Client: Which surface of the target does this nanobody cover?

Consultant: A patch of helices and loops, mostly toward the C-terminal end of a glutathione S-transferase from unclassified Betaproteobacteria. It mixes charged side chains with aromatic and small nonpolar ones. All the structures and outcomes we discuss are computed predictions, with no experimental test behind them.

Client: The target sequence is: MIDCYAWKTGNGRKAILMLAECGLPHRIIPIDLSKGEHKTPEYTKINPNQVIPAIIDHDVPGGPLTLFESGAILLYLADKSGKLLPAGARERGTCYQWMFWHSATFVPGVIALHLMAQGRIPREPAQEQAARARARVLYGMLETRLAGSVYLAGNDYCVADVMMAPMLTRRAWHGIDLADFPAVKRWYDAIVARPAAAEAFSDKPLK

The starting nanobody is: QVQLQESGGGLVQAGGSLRLSCAASGNLALFFSMGWYRQAPGKEREFVAAISDSGRTDYADSVKGRFTISRDNAKNTVYLQMNSLKPEDTAVYYCASDDEFYWGQGTQVTVSS

Predicted starting complex, target first:
């Protein structure tokens, strides 16, 4: 049994999608960010960063395993389930490249737009314009990759795709029209159409 | 900036039907999903229905089977077909983006017993 602490954010949807793809026994434990449930002492023991997602896997030799960082969670679940982790060195390396690009390049490039949209920092026009221009460059990098590849790591759907696709639910905040990025759109639409994507790409509240 | 404008509200007898429309001034395909929310006097705003960019729909349990959300991207319009209306459905109905970034002004629905 895996407990998944999530909310329907771009990051939370990654874990929801991965658990559905893996077919592992799990439950989604909603952490309502609007009520500060991520800031409680109880949740802080699970994730000291006070963000979602996080998991507790109770089915591990040596006792329960608590993990945070969405990329680490996804890789852990892929290894445990034997699903969505490329076997070949080329595909595995490319998978890791795009997962770290997501965390180290894409998210830092768009985070100000998220904070502005959430009302957590002011919407300064020059800052917003520059951040939207940066977002367009980042989506352009995705477009170039996906114009030459079915999925991010090659011909097969893998954890890199699970990590990246849910963030596109926030494309309005990024100022992005996917019609301008046809390869990204083709790729995104294919992922969203998967049966396992139903809950992760639903806007029905978790509670 | 996208502007959302609801229409189609009004007074209806219990058991009746209404169709709400939400016209967008911009391209609906920019949003992951569009949705309907409602707020009765003295209550918190609550989720009613959503439709995603892939056409996937979600409904609050209280309206499932009675309400149908749809979208027409060519007309930049989202619809809420409300059948078998109950007095409990009386509220101001709002159209919104999935991230609640844009909201309409709302349209009143009143269901008389």
């Amino acid at each position: 049994m895996i407990d998944c602490y999530a909310w329907k954010t771009g990051n939370g949807r990654k874990a929801i999608l991965m658990l559905a793809e893996c077919g592992l026994p799990h439950r989604i434990i909603p952490i309502d960010l609007s009520k500060g449930e991520h800031k409680t002492p109880e949740y802080t023991k699970i994730n000291p960063n006070q963000v979602i997602p996080a998991i507790i896997d109770h089915d591990v030799p040596g006792g329960p395993l608590t993990l945070f960082e969405s990329g680490a969670i996804l890789l852990y679940l892929a290894d445990k389930s034997g699903k969505l982790l490329p076997a070949g060195a080329r595909e595995r390396g490319t998978c890791y490249q795009w997962m770290f690009w997501h965390s180290a390049t894409f998210v830092p490039g768009v985070i100000a737009l998220h904070l502005m949209a959430q009302g957590r920092i002011p919407r300064e026009p020059a800052q917003e314009q520059a951040a939207r221009a940066r977002a367009r460059v980042l989506y352009g990098m995705l477009e170039t990759r996906l114009a030459g590849s079915v999925y991010l790591a090659g011909n097969d759907y893998c954890v890199a795709d699970v990590m990246m696709a849910p963030m596109l639910t926030r494309r309005a905040w990024h100022g992005i029209d996917l019609a301008d990025f046809p390869a990204v759109k083709r790729w995104y639409d294919a992922i969203v159409a998967r049966p396992a994507a139903a809950e992760a790409f639903s806007d029905k509240p978790l509670k | 900036q996208v502007q959302l404008q609801e229409s189609g509200g009004g007074l209806v007898q219990a058991g009746g039907s209404l169709r709400l429309s939400c016209a967008a001034s911009g391209n609906l395909a920019l949003f992951f999903s569009m949705g309907w929310y409602r707020q009765a006097p003295g209550k918190e705003r609550e989720f009613v229905a959503a439709i995603s960019d892939s056409g996937r729909t979600d409904y609050a349990d209280s309206v499932k089977g009675r309400f149908t959300i749809s979208r027409d991207n060519a007309k930049n319009t989202v619809y809420l077909q409300m059948n078998s209306l109950k007095p409990e459905d009386t509220a101001v109905y709002y159209c919104a983006s999935d991230d609640e970034f844009y909201w309409g002004q709302g349209t009143q629905v009143t269901v008389s017993s």

Numbering runs sequentially along each chain, with no antibody scheme. What does S52F do in the binder's CDR2?

Consultant: It scores about level with the start. The serine only grazes the target's F201, while the phenylalanine lies against target S202 and D203. There seems to be room for a ring, but no clear reward, so S52 stays.

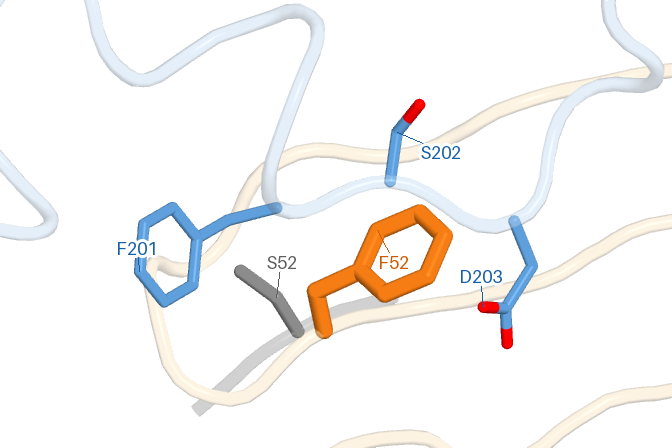
S52F beside target F201, S202 and D203, with the old side chain gray, the new one orange and target residues blue. The close-ups each come from a single predicted structure, whose polar contacts are dashed; the description keeps to bonds found in a majority of the models.

Client: What about D98T in CDR3?

Consultant: That design is predicted to bind better and becomes the best design so far. The aspartate hardly reaches target R170. Threonine sits against target D203 and hydrogen-bonds to it, and the binder's framework F47 gains contact with D203 too. A neutral hydroxyl probably suits this acidic neighbor better than another negative charge.

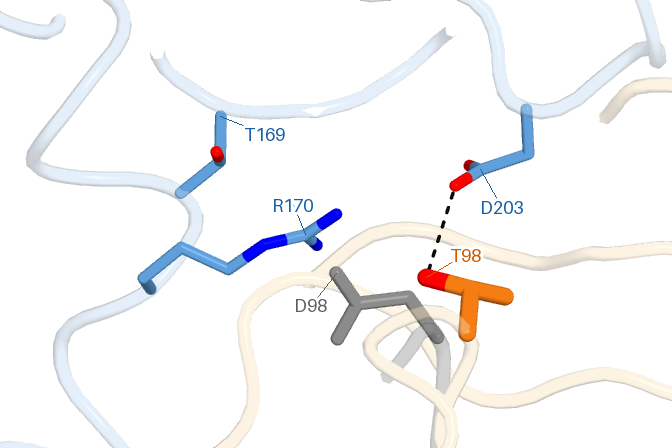
D98T with target T169, R170 and D203.

Client: And F101Y, also in CDR3?

Consultant: The score is essentially unchanged, so F101 remains. Both rings rest on target A117 and W173, and the tyrosine adds hydrogen bonds to target R123, E128 and R132. Meanwhile, CDR1 trades some contacts for others. The new bonds may simply repay the cost of taking water away from those polar groups.

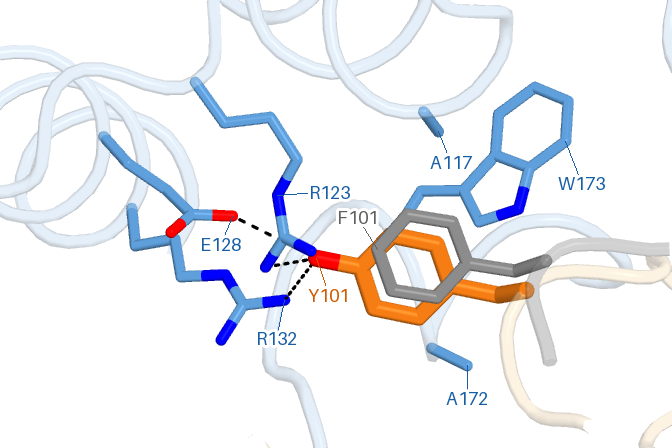
F101Y among target A117, R123, E128, R132, A172 and W173.

Client: How does D99G fare in that loop?

Consultant: It scores far below the best design so far. The aspartate lies against target R170 and W173, whereas the glycine design cannot be placed reliably on the target. Removing the side chain plausibly costs that support and loosens CDR3.

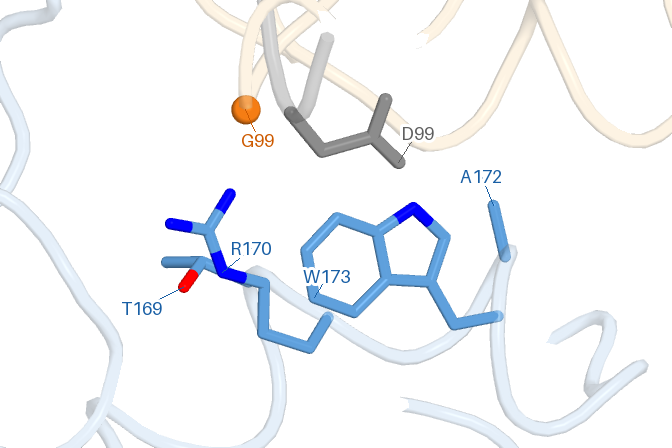
D99G near target T169, R170, A172 and W173.

Client: What happens with Y59E/F101Q, in CDR2 and CDR3?

Consultant: Predicted binding is worse. Binder position 59 only brushes target K204 with either residue. Glutamine at 101 keeps little of the ring's contact with target A117 and W173, and CDR1 loses contacts as well. Losing the aromatic surface is a reasonable explanation, though Y59E could contribute.

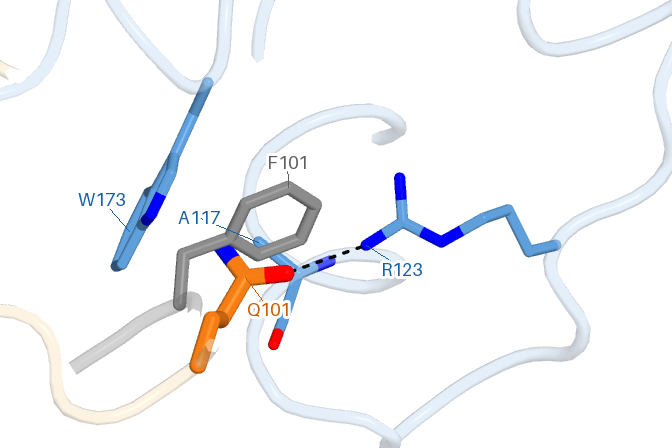
F101Q beside target A117, R123 and W173.

Client: What does A29S/L30E do in CDR1?

Consultant: This pair scores above the best design so far and takes its place. Where the alanine has no consistent contact, serine hydrogen-bonds to target D177 and makes a backbone hydrogen bond with target R171. Glutamate at 30 lies against D177, as leucine did. Binder F31 also gains a backbone bond with R171, and binder D53 bonds to target Y188, although a salt bridge from binder E44 to target K35 disappears. CDR1 looks better anchored, but neither substitution can be credited alone.

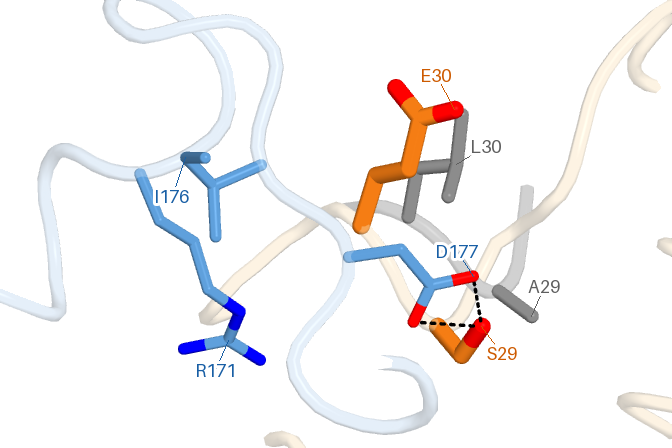
A29S/L30E with target R171, I176 and D177.

Client: With those carried forward, how about A50I/D53S in CDR2?

Consultant: It is predicted to bind much worse, and no dependable arrangement emerges. Binder A50 sits against target D203, while D53 forms a salt bridge with target R171 and a hydrogen bond with Y188. Serine cannot supply the charge, and isoleucine may crowd D203. Either could be responsible.

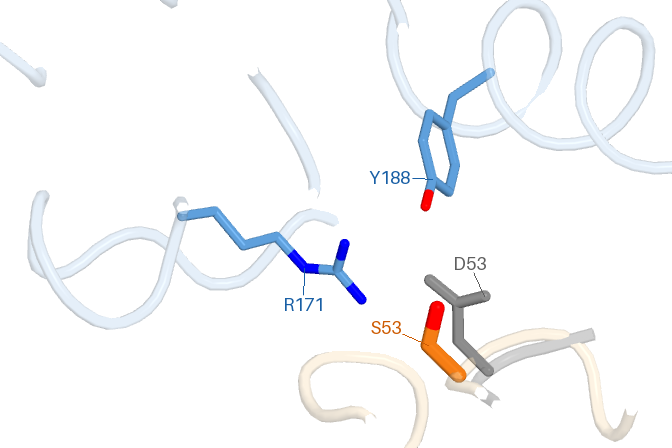
D53S in an overlay with target R171 and Y188.

Client: And F32M/S52E, across CDR1 and CDR2?

Consultant: The score falls far below the best design so far. Binder F32 nestles against target R13, T169 and F201, but methionine meets R171 and A172 instead. Glutamate at 52 finds no lasting partner, where serine grazed target D203. The nanobody shifts, and its S29 and E30 lose their contacts. The missing ring may unseat it, or the added acid may be unwelcome near D203.

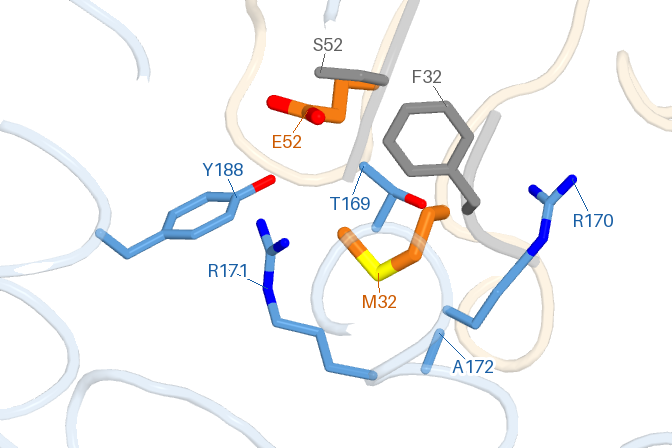
F32M/S52E in an overlay with target T169, R170, R171, A172 and Y188.

Client: What about Y59R in CDR2?

Consultant: Much worse binding is predicted. Arginine, like tyrosine, makes only glancing contact with target K204, yet the binder moves and CDR1 loses bonds to target R171 and D177. The local contacts do not explain so large an effect.

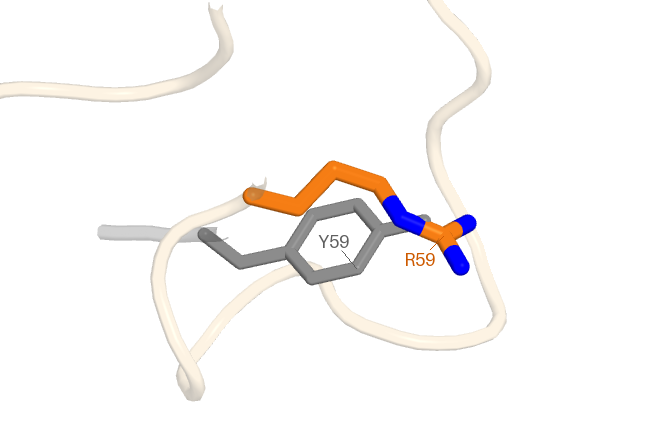
Y59R, with no target residue close enough to be drawn.

Client: How does the neighboring substitution D58Y do?

Consultant: It scores far lower, with no trustworthy placement on the target. The aspartate fits against target S202 and K204 and hydrogen-bonds to the backbone of D203, despite their like charges. A bulky tyrosine probably cannot reproduce that close polar fit.

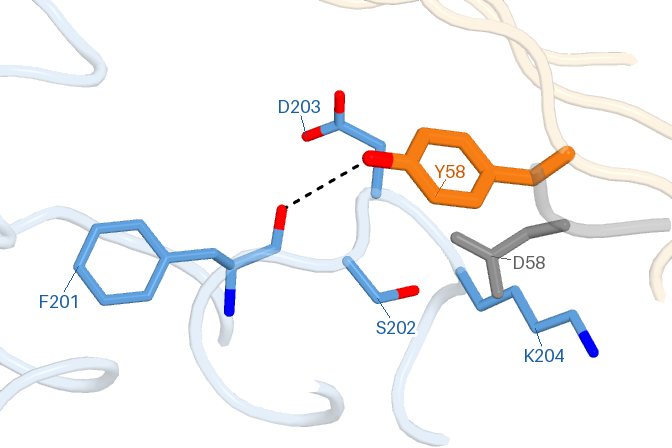
D58Y beside target F201, S202, D203 and K204.

Client: What comes of S33E/Y102R, in CDR1 and CDR3?

Consultant: That design is predicted to bind far worse, and its position is uncertain. Binder S33 hydrogen-bonds to target D203, while Y102 just skims target R132. Each substitution could bring like charges together, glutamate near D203 and arginine near R132, but their effects cannot be separated here.

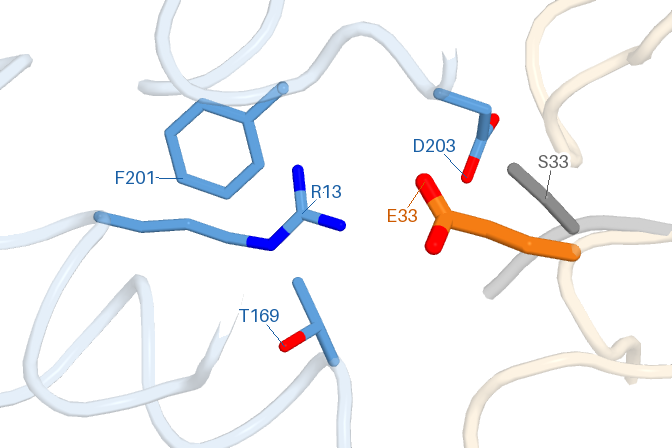
S33E in an overlay with target R13, T169, F201 and D203.

Client: And R56L in CDR2?

Consultant: It lands far below the best design so far, without a convincing bound arrangement. The arginine lies along target V192 and hydrogen-bonds to the backbone of V192 and R194. Leucine is shorter and has no side-chain donors, so it presumably gives up that attachment.

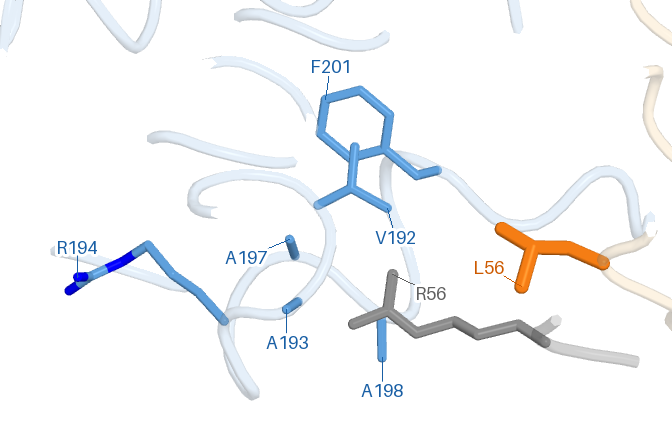
R56L with target V192, A193, R194, A197, A198 and F201.

Client: What does N27I/S52V do, in CDR1 and CDR2?

Consultant: Predicted binding is far worse, and the binder has no reliable placement. Its N27 and S52 only lightly touch target D177 and D203, respectively, so lost contacts explain little. Branched side chains might disturb the loops. Simple bulk at 52 is a poor explanation, since phenylalanine is tolerated there.

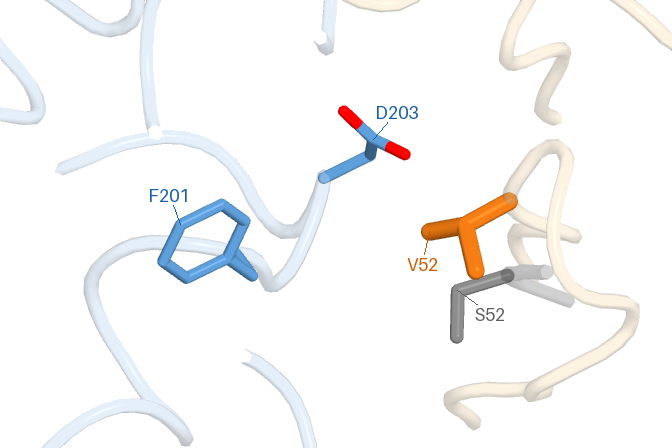
S52V near target F201 and D203.

Client: How about S33D in CDR1?

Consultant: It scores far below the best design so far. The serine's hydrogen bond to target D203 gives way to a carboxylate pressed against that same acid, and binder S29 and F31 lose their backbone bonds with target R171. Repulsion is the likely cause, which also fits the design containing S33E.

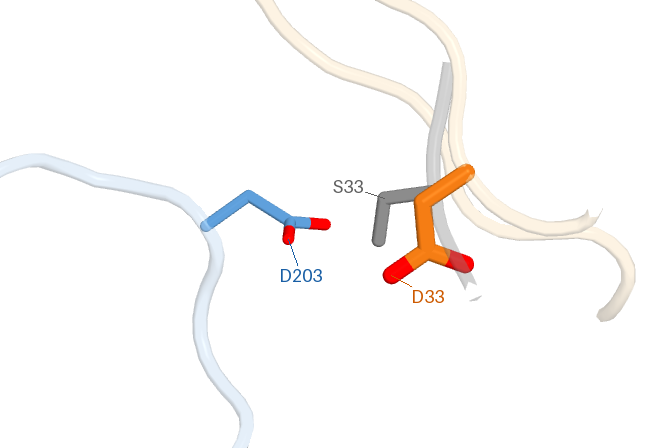
S33D beside target D203.

Client: What happens with F31W in the same loop?

Consultant: This design is predicted to bind much worse. The phenylalanine touches target A172 and makes a backbone bond with R171, whereas tryptophan lies against W173 in a shifted complex. Binder E30 finds salt bridges with target R123 and R132 but also approaches the acidic E128, and CDR1 loses its hold on R171 and D177. The larger ring may not fit the original seat.

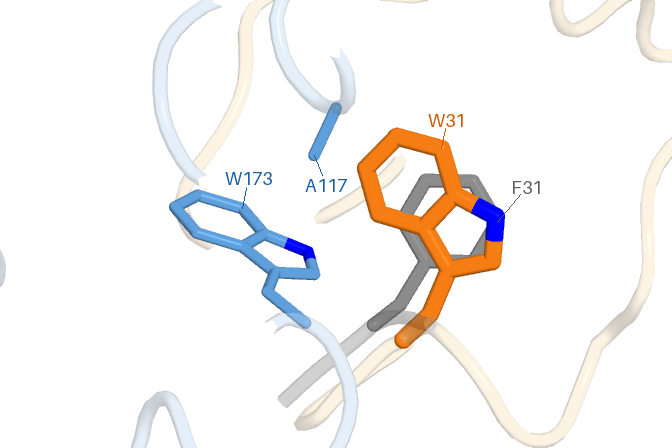
F31W in an overlay with target A117 and W173.

Client: And D53E in CDR2?

Consultant: It scores far lower. Glutamate keeps the salt bridge to target R171, but loses the aspartate's hydrogen bond and contact with Y188. Binder S29 also loses its bonds to R171 and D177. Charge alone appears insufficient, and the extra methylene probably upsets the spacing.

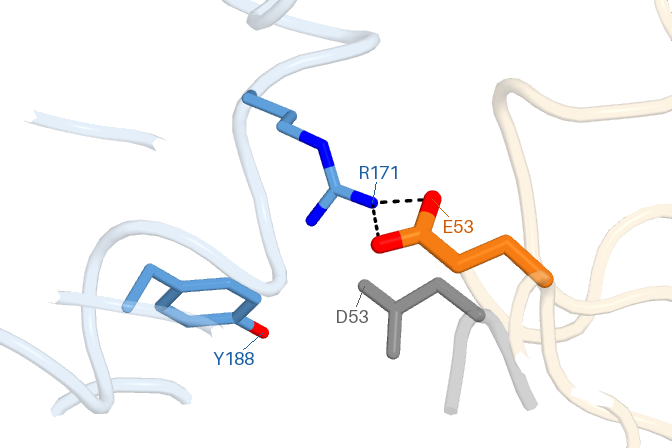
D53E with target R171 and Y188.

Client: What about F32K/T98K, in CDR1 and CDR3?

Consultant: The prediction is for far worse binding, with no well-defined complex. The binder gives up both the ring against target R13, T169 and F201 and the threonine bonded to D203. Lysine at 32 may be repelled by R13, and lysine at 98 may be too long to pair neatly with D203. The loss cannot be assigned to either alone.

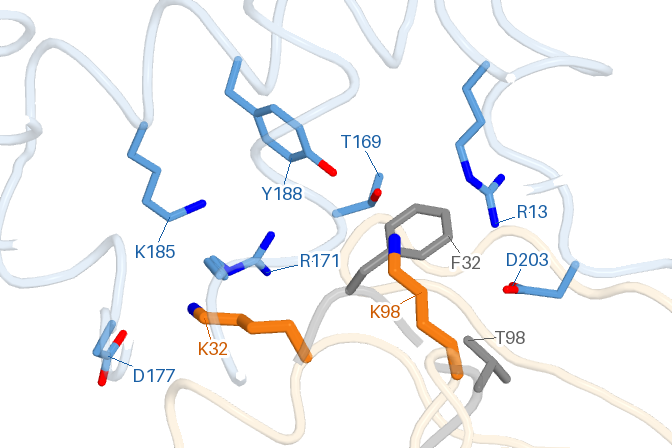
F32K/T98K in an overlay with target R13, T169, R171, D177, K185, Y188 and D203.

Client: How does F31I fare in CDR1?

Consultant: It scores above the best design so far and is kept. Isoleucine gives up the ring's contact with target A172 but retains the backbone bond with R171, and binder D99 gains a backbone hydrogen bond with target W173. Given the tryptophan result, a smaller nonpolar side chain may let the loops settle more comfortably.

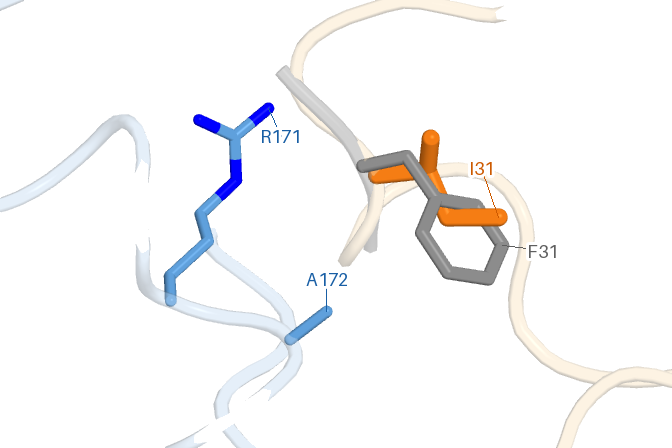
F31I beside target R171 and A172.

Client: Which design is best overall?

Consultant: The one carrying A29S/L30E/F31I/D98T. It is predicted to bind far better than the start, and its modelled interface is confident. Its sequence is: QVQLQESGGGLVQAGGSLRLSCAASGNLSEIFSMGWYRQAPGKEREFVAAISDSGRTDYADSVKGRFTISRDNAKNTVYLQMNSLKPEDTAVYYCASTDEFYWGQGTQVTVSS

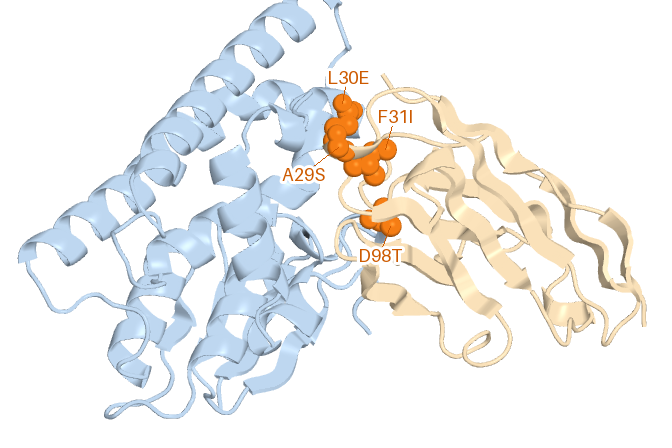
The whole final complex, with the target pale blue, the binder pale orange and side chains that differ from the start as orange spheres.

Client: So what does this target want from a binder?

Consultant: The predictions favor closely fitted polar contacts around target R171 and D203. At R171, that means backbone bonds from binder positions 29 and 31, and an aspartate at 53 that also reaches target Y188. Serine at 29 bonds to target D177, though its benefit is seen only together with E30. Target D203 suits small hydroxyl side chains at binder 33 and 98, with aspartate at 58 meeting its backbone.

Elsewhere on the binder, they favor arginine at 56 for the target backbone near V192, aspartate at 99 against target R170 and W173, and isoleucine at 31. Aromatic rings appear useful at 32, against target T169 and F201, and at 101, against target A117 and W173, although both are removed only in paired substitutions. In the framework, F47 and D61 meet the target's tail around K204.

They argue against an acid at binder 33, a longer acid at 53, tryptophan at 31, tyrosine at 58, arginine at 59, leucine at 56 and glycine at 99. Extra contacts do not necessarily help, and several poorly scoring designs share the loss of CDR1's bonds to target R171.